The target is a nuclease from Leptolyngbyaceae.

Target sequence: MTQDSSDLITQLKAACDNLLWITESEHPFEAFCWQDQTASDLTDEQLLELTHHSIDTIVKTVDLDSFFEFVTQSQDWYSDEEIETMKKYQQLVATLKQHLTHLKVYRLGEIQLDIYIIGQTPNSHLAGITTKAVET

Starting nanobody, numbered sequentially along the chain: QVQLQESGGGLVQAGGSLRLSCAVSGIPVSRYRMYWYRQAPGKQRELVAIITTDGDTTYADSAKGRFTISRDNTKNTVYLQMDNLKPEDTAVYYCNAKRPLRSYWGQGTQVTVSS

Structure prediction before any mutation:
């Protein structure tokens, strides 16, 4: 792991610290960097191999802003705690965009989902954050 | 500022009934998916019942036909009516309120069902 990759992972971990992706499950985010891959070369099959999923796992993509829409938009009736979390999500999205380009969200599976938010570093490596969801 | 306070637990004989209450302050229960979970000693926490914002209910198999989740929006309170209780229902019961931004948990109430 290079110094630049270690710095990136540290910044991503800090940005998602104490955040939970809340669906039927509640799961933290984890940061990653895959130094052997670029976004231009990533196929669904390669993504499934890198993430240790079977080849028949369903892969769907969502753009970054759509994925985070309901956690970054303010509503008048939000509690103080919800407003605090919303601001953390706004900062997380800003941090992702600051460090990574060509960001995409990959949803692996159907009801039990592994979610990978993947972008490209300045050195053309794949990096981002991952979490899990249960959607019924 | 947000508090979920469970009550209504206690000791009951098998075949008996209890009604649990979850009094909520700081958030309106009508805007949250509301859950009851339970956890027996040495076991993982398990889902018991759900009531959605639209009032739809879902139950774990172990609870179907015996337990009823309900909500009173004017009292900002969620209930779990538990009938025909069995010793395997012995657990700490937790109330939970969920939205994408926050999940709030109560401290739990003990239910003990004697044989």
């Amino acid at each position: 792991m290079t110094q630049d990759s270690s710095d990136l992972i540290t910044q991503l971990k800090a940005a998602c610290d104490n955040l939970l992706w809340i669906t039927e499950s509640e799961h933290p985010f984890e940061a990653f960097c895959w130094q052997d891959q670029t976004a231009s070369d990533l196929t669904d099959e390669q993504l499934l191999e890198l993430t240790h999923h079977s080849i028949d796992t369903i892969v769907k993509t969502v753009d970054l802003d759509s994925f985070f829409e309901f956690v970054t938009q303010s509503q008048d009736w939000y509690s103080d705690e919800e407003i605090e979390t919303m601001k953390k999500y706004q900062q997380l999205v800003a941090t992702l965009k600051q460090h990574l380009t060509h960001l995409k969200v990959y949803r692996l599976g159907e009801i039990q989902l592994d979610i990978y938010i993947i972008g490209q570093t300045p050195n053309s490596h794949l990096a981002g954050i991952t979490t899990k969801a249960v959607e019924t | 500022q947000v508090q979920l306070q469970e009550s209504g637990g206690g000791l009951v004989q098998a075949g008996g009934s209890l009604r649990l209450s979850c009094a909520v302050s700081g958030i309106p229960v009508s805007r949250y998916r509301m859950y009851w979970y339970r956890q027996a000693p040495g076991k993982q926490r398990e889902l018991v019942a759900i009531i959605t914002t639209d009032g739809d209910t879902t139950y774990a198999d172990s609870a179907k036909g015996r337990f009823t989740i309900s909500r009173d929006n004017t009292k900002n309170t969620v209930y779990l009516q538990m009938d025909n209780l069995k010793p395997e229902d012995t657990a700490v019961y937790y109330c939970n309120a969920k939205r994408p931004l926050r999940s709030y948990w109560g401290q739990g109430t003990q239910v003990t069902v004697s044989s």

Every structure and effect described here is a computed prediction, not a measurement.

## Positions 27, 31 and 101

The first variant changes the binder's I to T at position 27, R to K at 31 and L to R at 101. In CDR1, I27 has no steady contact and R31 rests on the target's W77. In CDR3, L101 nestles among the target's V71, Y78, E82, T85, M86 and Y89. Is predicted binding tightened or loosened?

Greatly loosened, with no reliable bound structure. A charge in the largely nonpolar pocket around 101 is a plausible cause, though no mutation is tested alone.

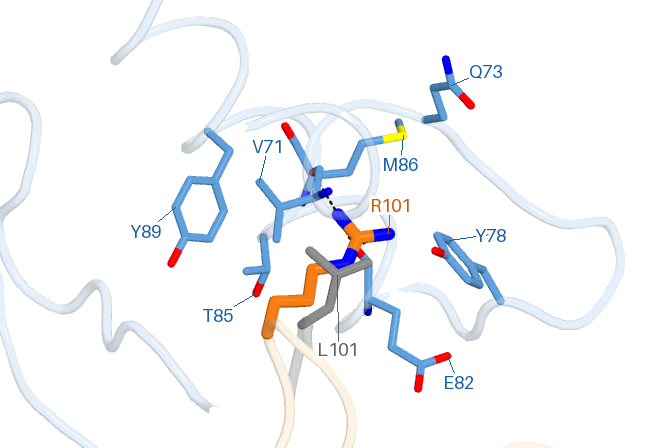
L to R at position 101 near the target's V71, Y78 and Y89, with the old side chain gray, the new one orange and target residues blue. Each close-up shows one of several predicted models, with close polar atoms joined by dashes; only those that persist from model to model count as bonds in the text.

## Positions 96, 101 and 104

The starting nanobody remains the working design. This variant changes N to D at position 96, L to Y at 101 and Y to R at 104. N96 grazes the target's E26, L101 fills its pocket, and Y104 hydrogen-bonds to the target's S79. Would you agree that it should bind better?

No, it is predicted to bind far worse and finds no dependable placement. Tyrosine may crowd the pocket, and D96 may repel E26.

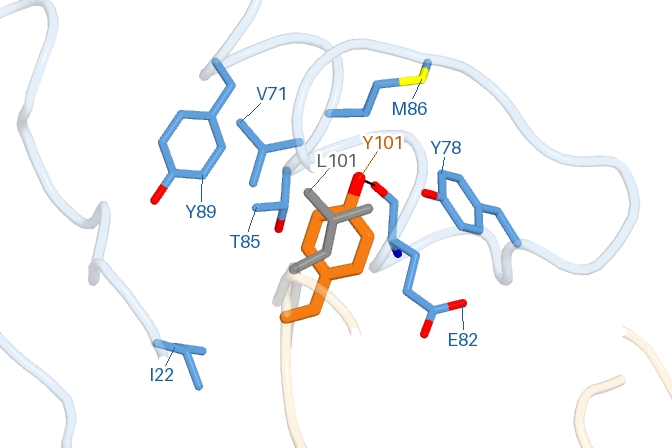
L to Y at position 101 near the target's V71, Y78 and M86.

## Positions 99, 100 and 102

Here R becomes V at position 99, P becomes S at 100 and R becomes K at 102. R99 lies against the target's W77 and salt-bridges E82, P100 brushes I22 and V71, and R102 leans on E81 and E82. How does predicted binding shift, if at all?

Sharply downward, leaving the complex uncertain. Valine cannot form the salt bridge, and losing proline may loosen the loop.

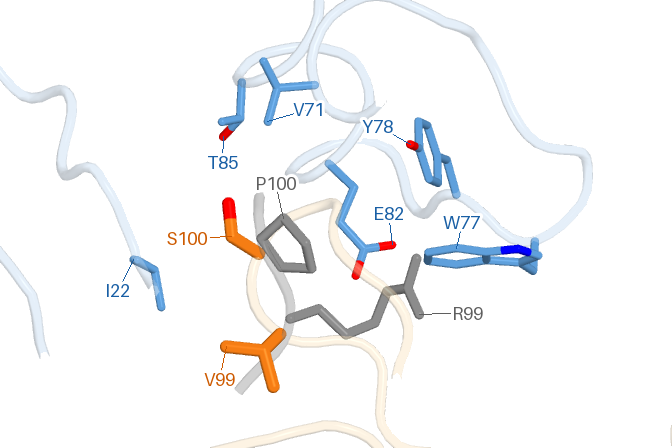
R to V at position 99 and P to S at 100 near the target's V71, W77 and E82.

## Positions 31 and 104

This variant changes R to Y at position 31, which touches the target's W77, and Y to R at 104, which bonds to S79. What happens to predicted affinity?

It falls. Y31 keeps the W77 contact and R104 salt-bridges the target's E81, but the binder's Y32 loses its hydrogen bond to E82 and R102 leaves E81. The new charge pair apparently fails to cover the losses.

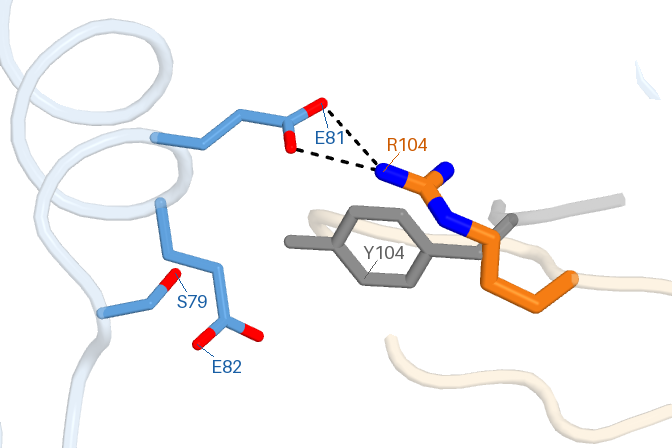
Y to R at position 104 near the target's S79, E81 and E82.

## Positions 31 and 103

R to Y at position 31, beside the target's W77, now accompanies S to K at 103. S103 touches the target's I22 and hydrogen-bonds to E26. Is this variant expected to enhance affinity, reduce it or be neutral?

To reduce it, and no trustworthy pose emerges. Lysine complements E26 in charge but may be too long here, or Y31 may be responsible.

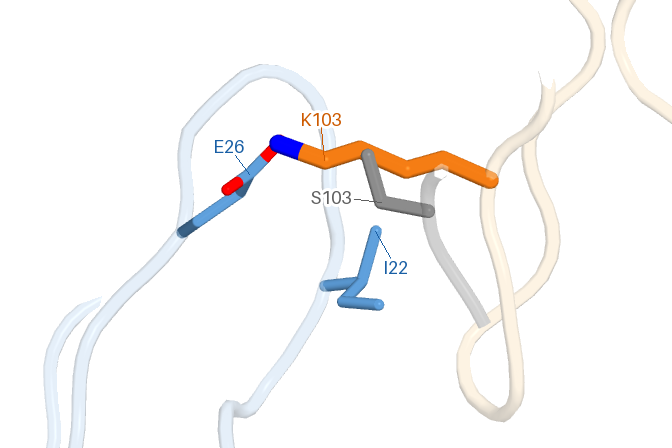
S to K at position 103 near the target's I22 and E26.

## Positions 32 and 103

Next, Y becomes R at position 32 and S becomes L at 103. Y32 hydrogen-bonds to the target's E82, as S103 does to E26. Is modelled binding tighter or looser?

Looser. R32 finds no lasting partner, while L103 sits against I22 and E26 without bonding. Losing these hydrogen bonds may be the cost, and the working design stays unchanged.

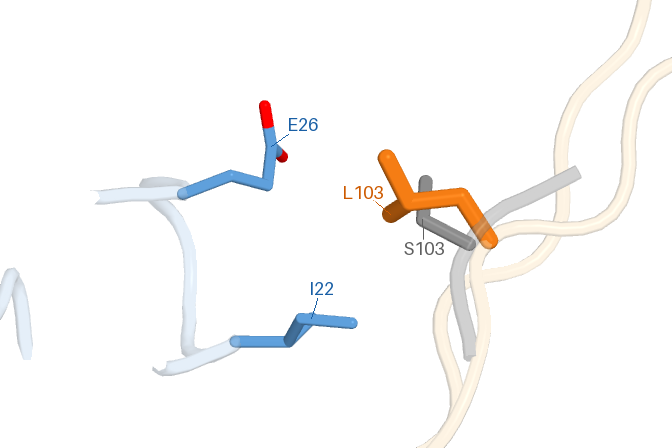
S to L at position 103 near the target's I22 and E26.

## Position 104

The only mutation is Y to L at position 104, where tyrosine bonds to the target's S79. Is it fair to expect a better binder?

Yes, predicted binding improves, and this becomes the working design. L104 itself has no steady contact. The binder's Y37 and I50 engage the target's E24 as R33 and Y35 lose their bonds to it, P100 reaches F70, and Y32 loses its bond to E82. The binder seems to settle differently, but the contacts do not clearly explain the gain.

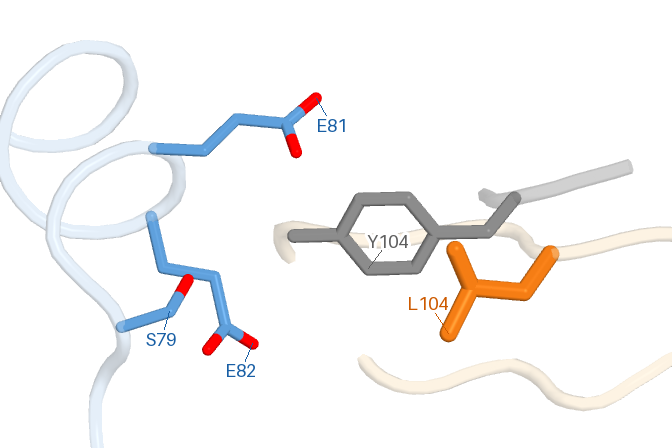
Y to L at position 104 near the target's S79, E81 and E82.

## Positions 31, 101 and 104

This variant changes R to Y at position 31, L to V at 101 and L to R at 104. R31 touches the target's W77, L101 occupies the pocket, and L104 is free. Which way does predicted binding move?

Far downward, with no credible bound arrangement. Valine may underfill the pocket, though the other mutations could contribute.

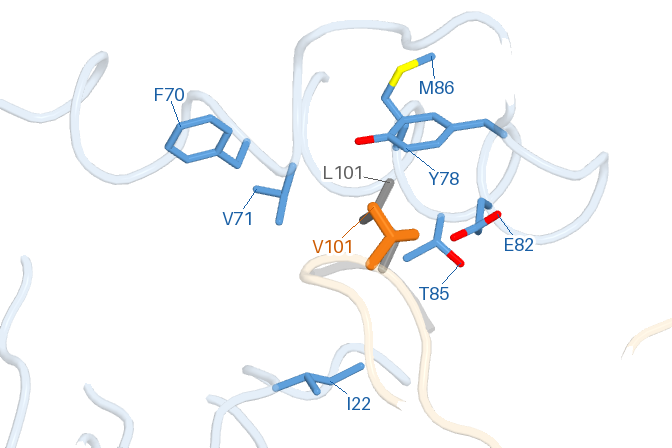
L to V at position 101, with the variant laid onto the earlier design's pose, near the target's V71, Y78 and M86.

## Position 101

Now L to V at position 101 comes alone. Leucine contacts the target's V71, Y78, E82, T85, M86 and Y89. How does predicted affinity change?

It drops steeply, again without a reliable pose. In this working design, the shorter side chain appears insufficient to anchor the loop.

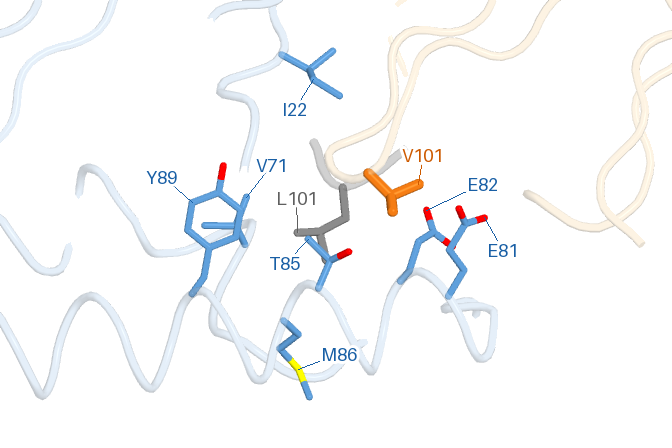
L to V at position 101 near the target's V71, M86 and Y89.

## Positions 99 and 101

L to V at position 101, in the pocket, is joined by R to S at 99, where arginine touches the target's W77 and pairs with E82. Is the predicted effect enhancing, reducing or neutral?

About neutral, so the working design stands. V101 contacts the target's V71, Y78, E82 and T85, while S99 only skims I22 and W77. The binder's Y32 meets W77 and bonds to E82 again. Serine thus offsets the penalty of valine alone, perhaps because removing arginine's bulk lets the loop seat differently.

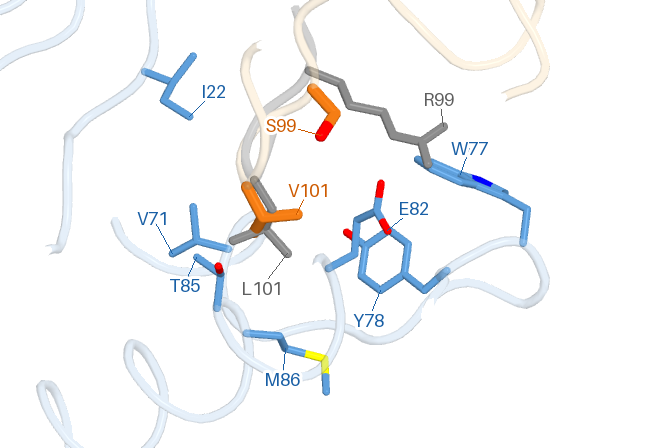
L to V at position 101 and R to S at 99 near the target's V71, W77 and E82.

## Positions 99 and 104

This variant changes R to S at position 99 and L to R at 104. R99 engages the target's W77 and E82, while L104 has no regular partner. Does predicted binding tighten or loosen?

It tightens, and both mutations enter the working design. S99 hydrogen-bonds to E82, R104 salt-bridges E81, and the binder's P28 and Y32 reach W77, although Y37 and I50 leave E24. Earlier variants with R104 fared poorly, but all kept R99 and carried other mutations. A small residue at 99 may let R104 pay off.

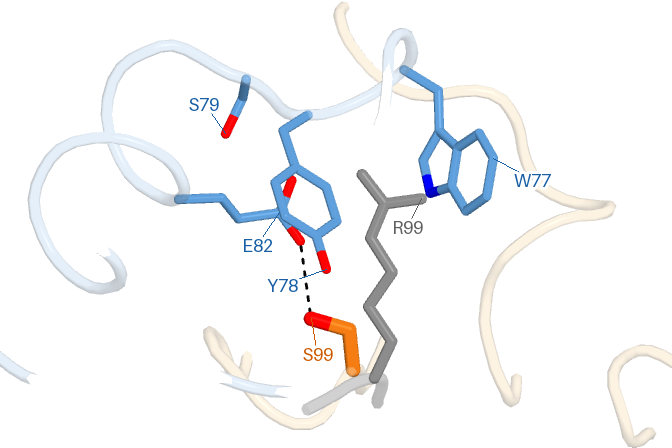
R to S at position 99 near the target's W77 and E82.

## Positions 30, 32 and 101

Here S becomes R at position 30, Y becomes L at 32 and L becomes V at 101. S30 has no steady contact, Y32 touches the target's W77 and bonds to E82, and L101 fills the pocket. Would you agree that this should bind better?

Yes, far better by prediction, and it becomes the working design. V101 contacts the target's V71, E82, T85 and Y89. Neither R30 nor L32 holds on to the target, but the binder's I27 reaches W77 and S79, and S99 gains W77. Removing tyrosine may allow a closer fit, and R30 may suit the acidic surface from a distance. No mutation can take the credit alone.

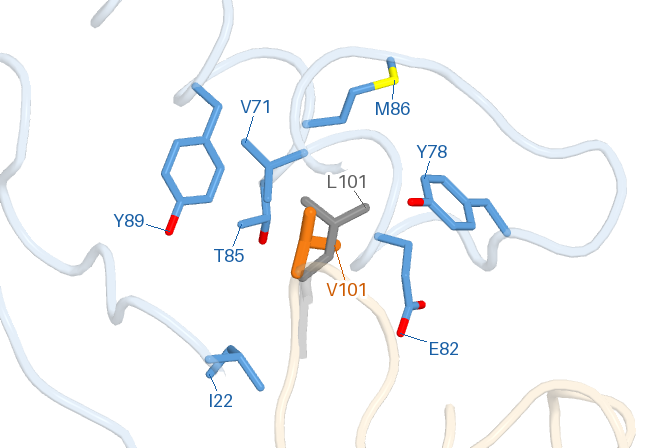
L to V at position 101 near the target's V71, E82, T85 and Y89.

## Position 99: valine

The mutation is S to V at position 99. Serine touches the target's W77 and hydrogen-bonds to E82. How does computed binding shift?

Strongly downward. V99 keeps W77 but cannot bond to E82, and the binder's Y35 loses its bond to E24. This spot probably needs a polar partner for the glutamate.

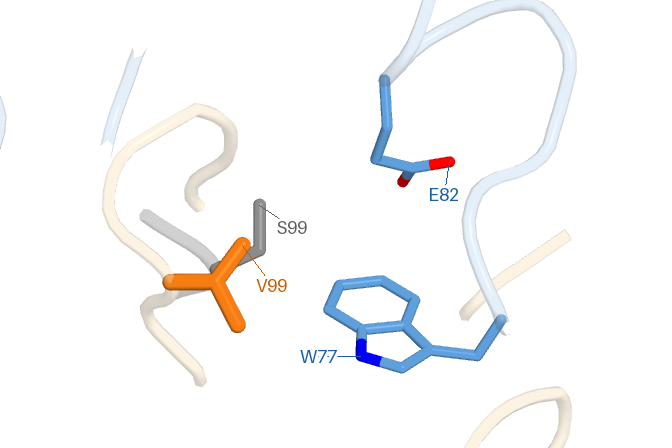
S to V at position 99 near the target's W77 and E82.

## Positions 96, 101 and 102

This variant changes N to P at position 96, V to S at 101 and R to K at 102. N96 grazes the target's E26, V101 sits in the pocket, and R102 touches E82 and T85 and salt-bridges E81. What becomes of predicted affinity?

It falls heavily, and the placement is unresolved. Serine offers the pocket little nonpolar surface, proline may distort the loop's base, and lysine lacks arginine's broad bonding group. Any could be responsible.

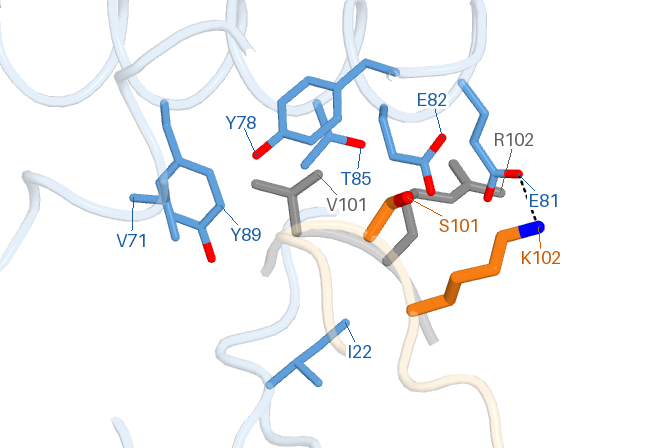
V to S at position 101 and R to K at 102 near the target's V71, E81 and T85.

## Position 99: asparagine

S becomes N at position 99, where serine contacts the target's W77 and bonds to E82. Is the expected effect enhancing, reducing or neutral?

Reducing, though less than with valine. N99 keeps both interactions, but the binder's P100 leaves W77, R102 leaves T85, and W105 loses its bond to E26. The larger side chain probably nudges the loop out of place.

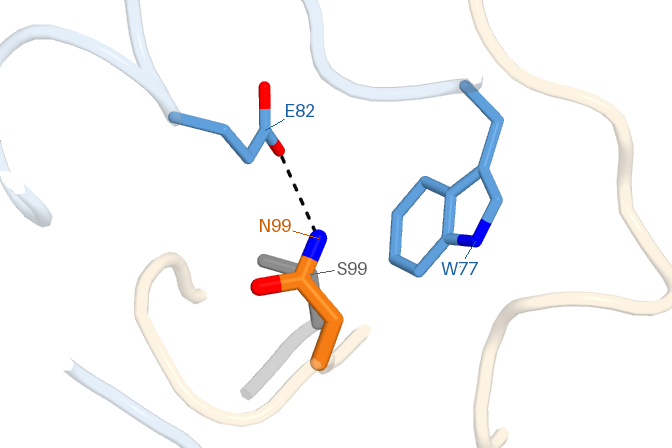
S to N at position 99 near the target's W77 and E82.

## What this target wants

The best design carries S to R at position 30, Y to L at 32, R to S at 99, L to V at 101 and Y to R at 104. It is predicted to bind far better than the start, with a confidently modelled interface.

Final sequence: QVQLQESGGGLVQAGGSLRLSCAVSGIPVRRLRMYWYRQAPGKQRELVAIITTDGDTTYADSAKGRFTISRDNTKNTVYLQMDNLKPEDTAVYYCNAKSPVRSRWGQGTQVTVSS

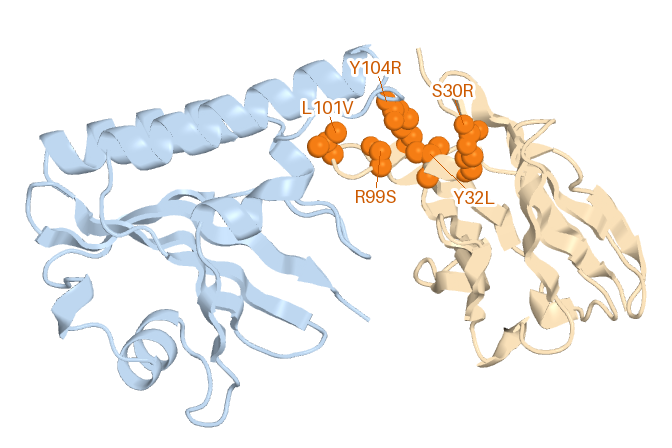
The final complex, with the target pale blue, the binder pale orange and side chains that differ from the start as orange spheres.

The predictions favor an interface carried mainly by CDR3. Position 101 suits an aliphatic side chain against the target's V71, T85 and Y89: leucine, or valine when serine occupies 99. Position 99 does best small and polar, bonding to E82. Arginines at 102 and 104 meet the acidic E81 and E82.

The binder's I27, R31 and P100 cover the target's W77. Its Y35, K98, S103 and W105 supply hydrogen bonds to the target's loop from T23 to E26.

The predictions disfavor valine or asparagine in place of S99, and valine at 101 alongside R99. Charged, aromatic or polar residues at 101, larger ones at 103, tyrosine at 31 and lysine at 102 also look risky, although each is tested only with other mutations.